HAD family hydrolase from Actinomycetes: what a minibinder needs at this site

The target is a HAD family hydrolase from Actinomycetes, possibly one domain of the full protein.

Target sequence: MAAYRRFWEPHTITDPQVRPVWEGLRERGLRVGVLSNTIWSRDYHREIFERDGVLDLLDADLYSSEIDHVKPHPEAFRAICRALGVEPEAAVYVGDRMFEDVHGPQQVGMRAIWVPHSTLPENQKVEVTAVPDARAHELLDVLSVVDGWLADARG

Starting binder sequence: GLEDYRDFNPLSIEPMDRYAGYHFFRLRFENGASLVVRVSDSQVEDAREELREFASLHEGVDLNLE

In silico complex, binder last:
């Protein structure tokens, strides 16, 4: 049911906050990656990022259509961390689903920032007990959250 | 459901590793799309039956549900 809306509806466009957020993360010395559950290919997504001027800000990108595991399986998160060259404990995942994007990354030691962005179909509801490490109202809030964590690490 | 993909031509259906009480099946389509279906342990046999029926509506599907 819900898959019609995800796979057949809007042509994906890059959120206008992606560029300033990804630039801001790189300015802080952080690597930027994408791990996405999608039916479409890497080339499909990279064409959209190229069109929207953000592809050169990515250090690594993995898509479920091309890898052996999907979120929230631990190996999906380990794979993106390996591609970025970081330990999971030094990485943060940003997403909008409690099971896939909060529980999943936390199982491998990543931090999770929850952004209540998408509408989740009721028939995909999963009971989870995970609590995000931070909540963001919009993507730009990610920079403030990360700044707080970087300041704590120095202290 | 799978009815959302009735106009797609599946090439294969195969299992992926289980996680956290869920089974996962990957469907690969002629147009290059790759869908993963997540099903709870309690519903997996019903899902296998639905996947068999979906595959039976198309020719030449490489079907593995085990």
């Amino acid at each position: 049911m819900a898959a019609y809306r995800r796979f057949w509806e809007p042509h994906t466009i890059t959120d206008p906050q992606v560029r300033p957020v990804w630039e801001g993360l790189r300015e802080r010395g952080l690597r930027v990656g994408v791990l996405s559950n999608t039916i479409w290919s890497r080339d499909y997504h990279r064409e959209i990022f190229e069109r929207d001027g953000v592809l050169d800000l990515l250090d690594a990108d993995l898509y479920s259509s091309e890898i052996d595991h999907v979120k929230p399986h631990p190996e999906a998160f380990r794979a993106i961390c390996r591609a970025l060259g970081v330990e999971p404990e030094a990485a943060v995942y940003v997403g909008d689903r409690m099971f896939e994007d909060v529980h999943g990354p936390q199982q491998v030691g990543m931090r999770a920032i929850w952004v209540p962005h998408s509408t989740l179909p009721e028939n995909q509801k999963v009971e989870v007990t995970a609590v995000p490490d931070a909540r963001a109202h919009e993507l730009l809030d990610v920079l403030s959250v990360v700044d707080g964590w970087l300041a704590d690490a120095r202290g | 459901g799978l009815e959302d993909y009735r106009d797609f031509n599946p090439l294969s259906i195969e299992p992926m590793d289980r996680y956290a009480g869920y089974h996962f099946f990957r469907l690969r389509f002629e147009n290059g799309a790759s869908l993963v279906v997540r099903v709870s342990d309690s519903q997996v046999e019903d899902a296998r039956e639905e996947l068999r029926e979906f595959a039976s509506l198309h020719e030449g599907v490489d079907l593995n549900l085990e």

Both the structures and the effects of the replacements described here were computed from models and interface scores; none of them was measured in an experiment.

The first design carries the replacement R38K, on strand 3 of the binder. It ranks about the same as the parent sequence, so Arg38 stays. In the parent, Arg38 packs against the target's Phe99, forms a salt bridge with Glu100 and hydrogen-bonds through its side chain to the backbone of Gln124. Lys38 keeps the first two contacts and loses the third. Since lysine is also positively charged, the retained salt bridge probably makes up for most of the loss.

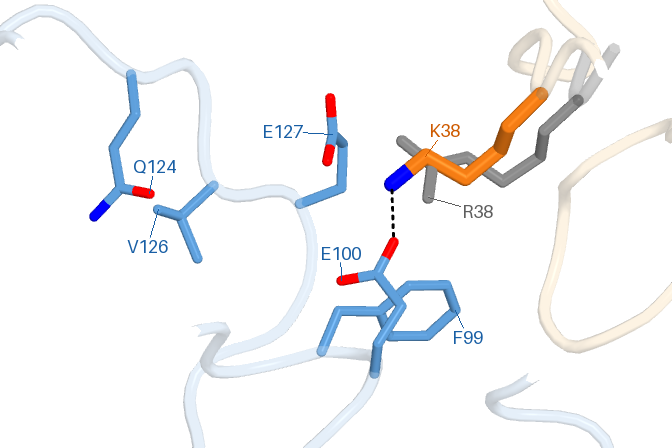
Close-up of R38K, with the old side chain in gray, the new one in orange and the target's Phe99, Glu100, Gln124, Val126 and Glu127 in blue. In every panel, a dashed line is a polar contact in that particular model; a bond that most other predictions lack is treated as absent in the text.

The next design has the replacement R26L, on strand 2. The modelled interaction gets much weaker, and the parent sequence is unchanged. The side chain of Arg26 hydrogen-bonds to the target backbone at Ser64 and Ile67, whereas Leu26 has no reliably predicted placement. A likely reason is that leucine's nonpolar side chain cannot form hydrogen bonds, leaving those backbone groups without their partner.

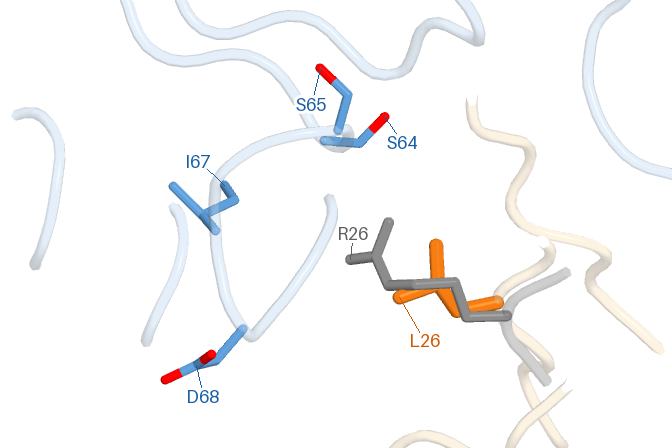
Close-up of R26L near the target's Ser64, Ser65, Ile67 and Asp68.

F24Y, also on strand 2, ranks better than the parent sequence and is carried forward. Phe24 packs against the target's Val70, and Tyr24 does the same. The listed contacts therefore do not explain the predicted gain. Tyrosine keeps the aromatic ring and adds a hydroxyl group, but no new hydrogen bond to the target is seen.

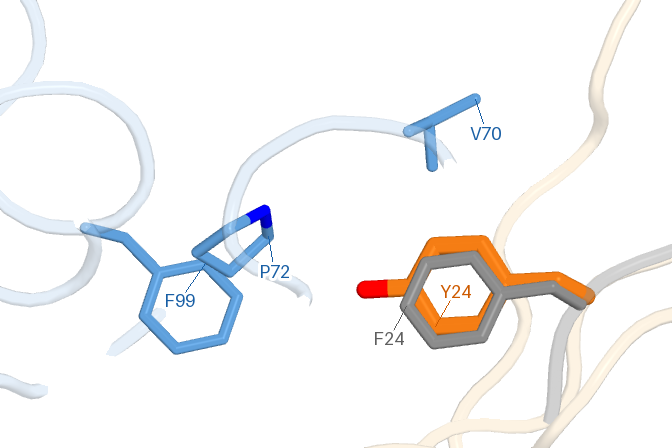
Close-up of F24Y near the target's Val70, Pro72 and Phe99.

Two replacements come together in the next design: R28D on strand 2 and L35A on strand 3. The pair is predicted to be harmful, ranking far worse than the parent sequence, and neither is kept. Arg28 has only a marginal contact with the target's Ser65, while Leu35 packs against Ile39. Neither Asp28 nor Ala35 is placed with confidence. One change reverses a charge and the other removes nonpolar bulk, so either could contribute, and this design cannot tell them apart.

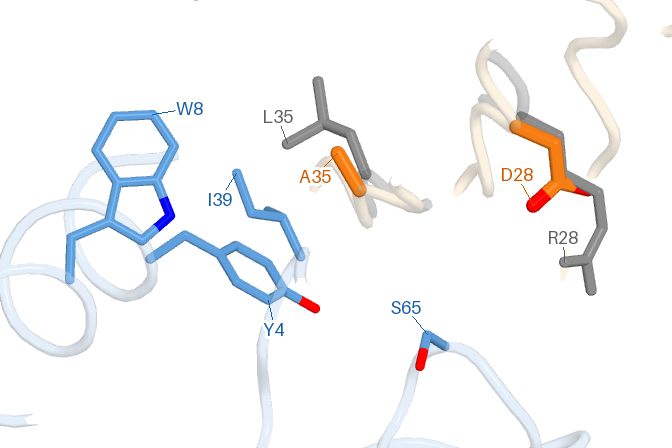
Close-up of L35A and R28D near the target's Tyr4, Trp8, Ile39 and Ser65.

S34Q, on strand 3, is expected to reduce affinity, and Ser34 is retained. The backbone of Ser34 hydrogen-bonds to the backbone of the target's Ile39, and the residue packs against Ser65. Gln34 preserves both contacts and even adds a side-chain hydrogen bond to the backbone of Ser65. The contacts alone would not predict a loss; perhaps the longer, more flexible side chain costs more than the extra bond returns.

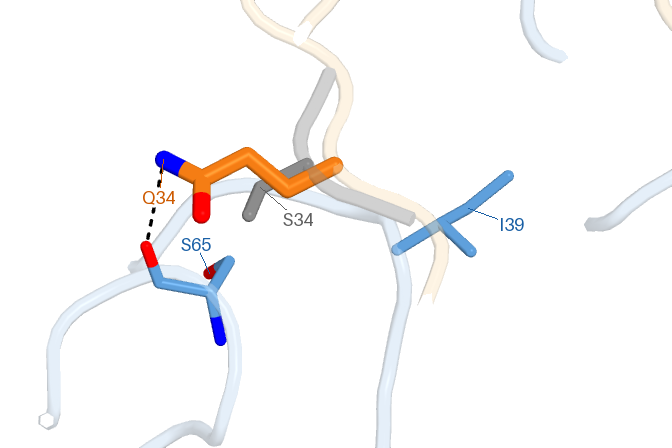
Close-up of S34Q near the target's Ile39 and Ser65.

Another design combines L35R and R38N, both on strand 3. It ranks far worse than the parent sequence, and both replacements are dropped. Leu35 had packed against the target's Ile39, and Arg38 had formed a salt bridge with Glu100; neither new side chain has a confident placement. Asparagine carries no charge and so cannot replace the salt bridge, while arginine puts a charge where a nonpolar side chain had been. How the loss divides between the two is unknown.

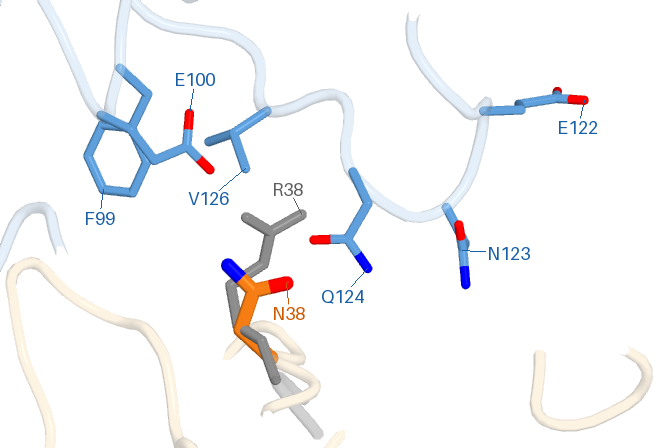
Close-up of R38N near the target's Phe99, Glu100, Glu122, Asn123, Gln124 and Val126.

G32D lies in the loop before strand 3. On its own it ranks worse than the parent sequence and is not adopted. Gly32 has only a slight contact with the target's Ile39, and so does Asp32, so the contacts give no reason for the predicted loss.

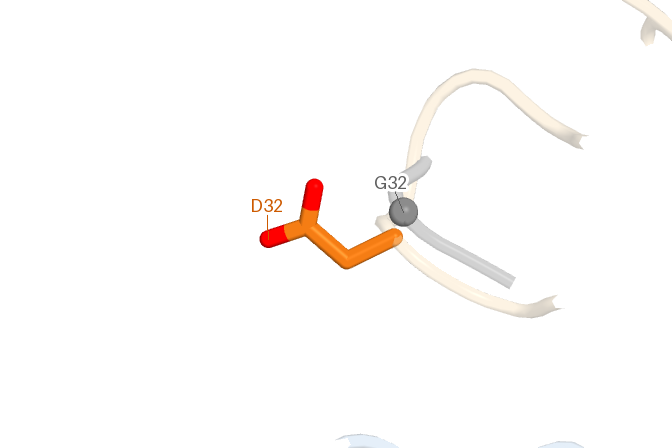
Close-up of G32D, where no target residue is close enough to be drawn.

The following design joins F8W, in a loop near the binder's start, to G32D. The modelled interaction gets stronger, and both replacements enter the parent sequence. Phe8 makes only a marginal contact with the target's Trp40, while Trp8 packs against both Ile39 and Trp40. The contact at position 32 is as slight as before, and the binder's Arg28 gains a side-chain hydrogen bond to the backbone of Ser65. Because G32D alone ranks worse in the same parent, the gain probably comes from the larger aromatic side chain at position 8, though F8W is not tested without Asp32.

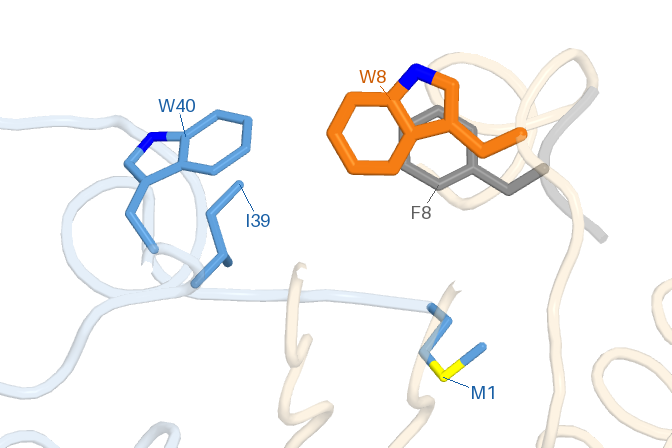
Close-up of F8W near the target's Met1, Ile39 and Trp40.

A33M, on strand 3, is predicted to be harmless: it ranks about level with the parent sequence, which keeps Ala33. Both alanine and methionine pack against the target's Trp40. Methionine is larger and also nonpolar, so it suits this neighbor, but here the extra size brings no clear benefit.

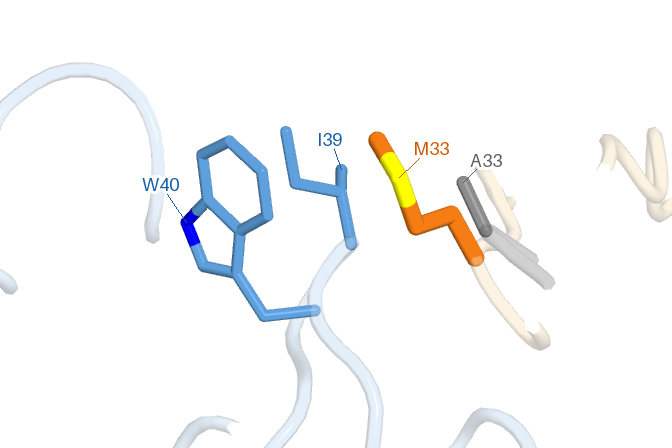
Close-up of A33M near the target's Ile39 and Trp40.

With E50D, on the binder's helix, the ranking is again about the same, and Glu50 remains. Glu50 has no steady contact with the target, and Asp50 comes only marginally close to Met1. The replacement keeps the negative charge and shortens the side chain slightly, at a position that seems to contribute little.

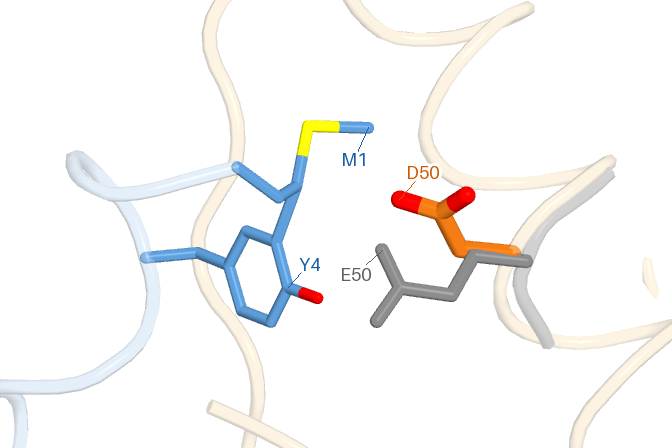
Close-up of E50D near the target's Met1 and Tyr4.

L35I ranks worse than the parent sequence and is set aside. Both leucine and isoleucine pack against the target's Ile39, and both are nonpolar and of equal size. Their different branching may matter, but the contacts do not show how.

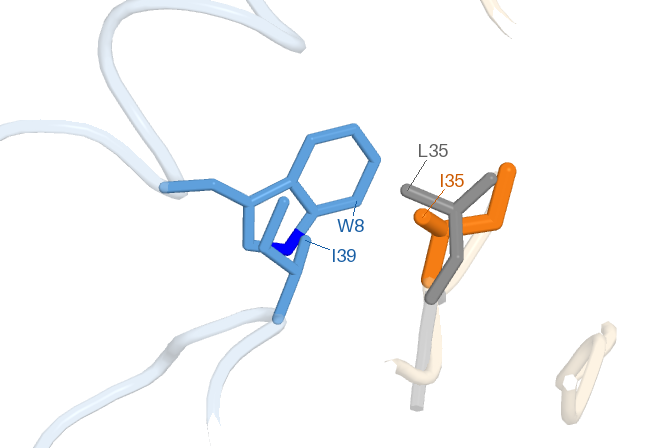
Close-up of L35I near the target's Trp8 and Ile39.

R26L is tried again, now in a parent sequence that contains Trp8, Tyr24 and Asp32. Once more it is predicted to be strongly harmful, and Arg26 stays. The side-chain hydrogen bonds to the backbone of the target's Ser64 and Ile67 are lost, and Leu26 again has no dependable placement. The earlier inference holds in this background too: a nonpolar side chain cannot take over this polar role.

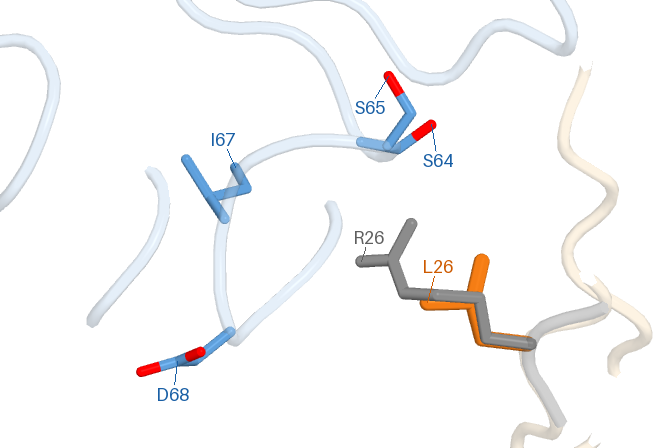
Close-up of R26L near the target's Ser64, Ser65, Ile67 and Asp68 in the later parent sequence.

The next design pairs L2I, in the loop at the binder's start, with S34T on strand 3. It ranks worse, and neither replacement is carried forward. Position 2 has no steady target contact with either residue. Thr34 keeps Ser34's backbone hydrogen bond to Ile39 and its packing against Ser65. The binder's modelled position on the target does shift, however, which may be linked to the loss. The two replacements cannot be judged separately.

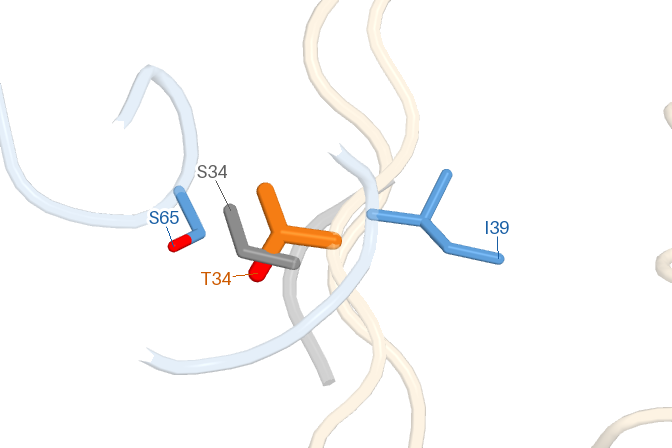
Close-up of S34T near the target's Ile39 and Ser65.

D17F, on strand 1, is expected to enhance affinity and joins the parent sequence. Asp17 hydrogen-bonds to the target's His69 and packs against it. Phe17 gives up that hydrogen bond but packs against His69, Val70 and His73. There are costs nearby: the binder's Met16 no longer packs against His69 and Val70, nor Tyr19 against His73. The broad aromatic side chain appears to more than repay them.

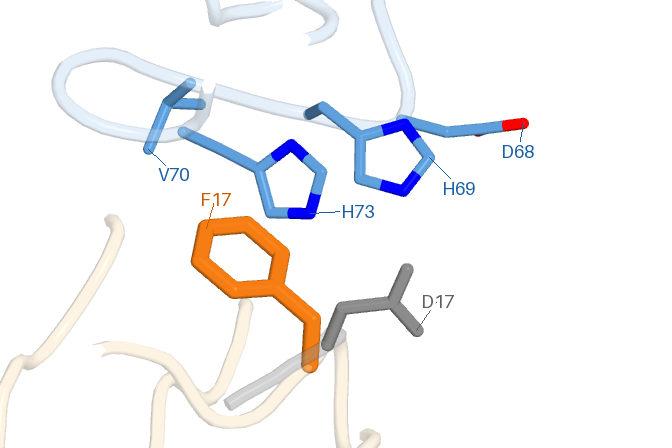
Close-up of D17F near the target's Asp68, His69, Val70 and His73.

A33M returns in the parent sequence that now includes Phe17. This time it ranks better, and Met33 is kept. Methionine packs against the target's Trp40, as alanine did, while the binder's Leu35 loses its packing against Ile39. The contacts do not account for the gain. The same replacement made little difference before Phe17 was present, so its predicted value seems to depend on the surrounding sequence.

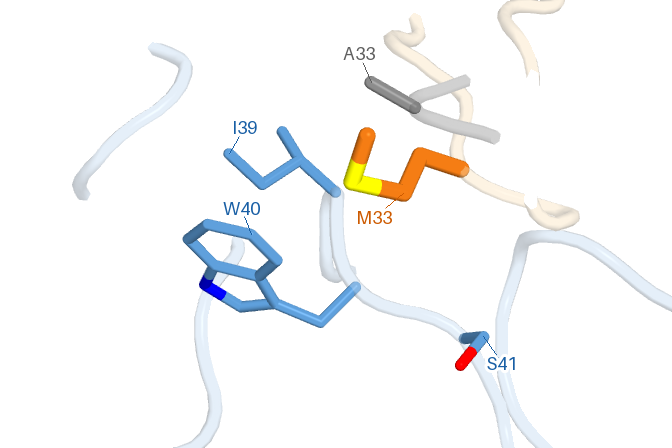
Close-up of A33M near the target's Ile39, Trp40 and Ser41 in the later parent sequence.

S34Q is also tried again, in the parent sequence with Phe17 and Met33. It brings a predicted loss, and Ser34 stays. Gln34 keeps the backbone hydrogen bond to Ile39, and its side chain adds hydrogen bonds to the backbone of Thr38 and to Ser64, along with packing against Ser64 and Ser65. As before, more contacts do not bring a better ranking, perhaps because holding a long, flexible side chain in place has a cost.

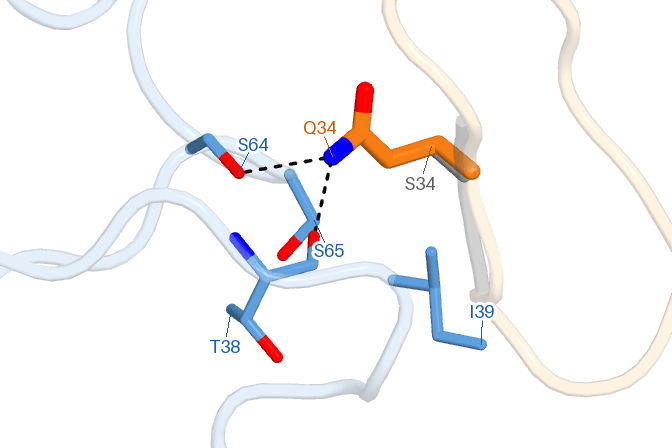
Close-up of S34Q near the target's Thr38, Ile39, Ser64 and Ser65 in the later parent sequence.

The best design overall is therefore the parent sequence carrying F8W, D17F, F24Y, G32D and A33M. It ranks far better than the starting binder, and its interface is predicted with confidence.

Final binder sequence: GLEDYRDWNPLSIEPMFRYAGYHYFRLRFENDMSLVVRVSDSQVEDAREELREFASLHEGVDLNLE

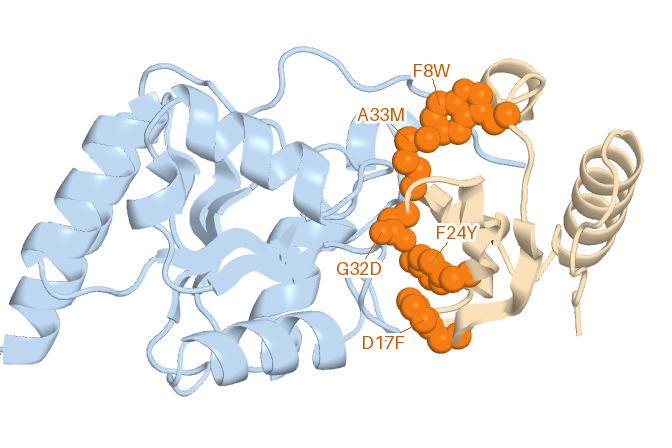
The whole final complex, with the target in pale blue, the binder in pale orange and the side chains that differ from the start as orange spheres.

The predictions favor a binder that combines aromatic and nonpolar packing with a few well-placed polar contacts. Around the target's His69, Val70, His73 and Phe99, aromatic side chains suit positions 17, 19, 22 and 24. Phe17 is favored over aspartate and Tyr24 over phenylalanine; Tyr19 and Tyr22 make contacts in the final model but were never varied. Near Ile39 and Trp40, tryptophan at position 8 is probably useful, and methionine at position 33 helps in the final background.

Position 26 needs a side chain that can hydrogen-bond to the target's backbone at Ser64 and Ile67: arginine does this, and leucine is strongly disfavored in both backgrounds tried. Position 38 wants a positive charge facing Glu100, where lysine is about as good as arginine; the poor result with asparagine came alongside another replacement. Position 34 favors a small serine. Glutamine ranks worse twice despite its added bonds, and threonine's result is clouded by a second change. Leucine is preferred to isoleucine at position 35, although its packing against Ile39 is absent from the final model, and the results with alanine and arginine there are also confounded. Aspartate at position 32 is unfavorable alone and acceptable alongside Trp8.

The broader lesson is to avoid putting a nonpolar side chain where the target's backbone needs a polar partner, and not to judge a replacement by its number of contacts alone. A replacement that is neutral in one background may also be worth retrying in another, as A33M shows.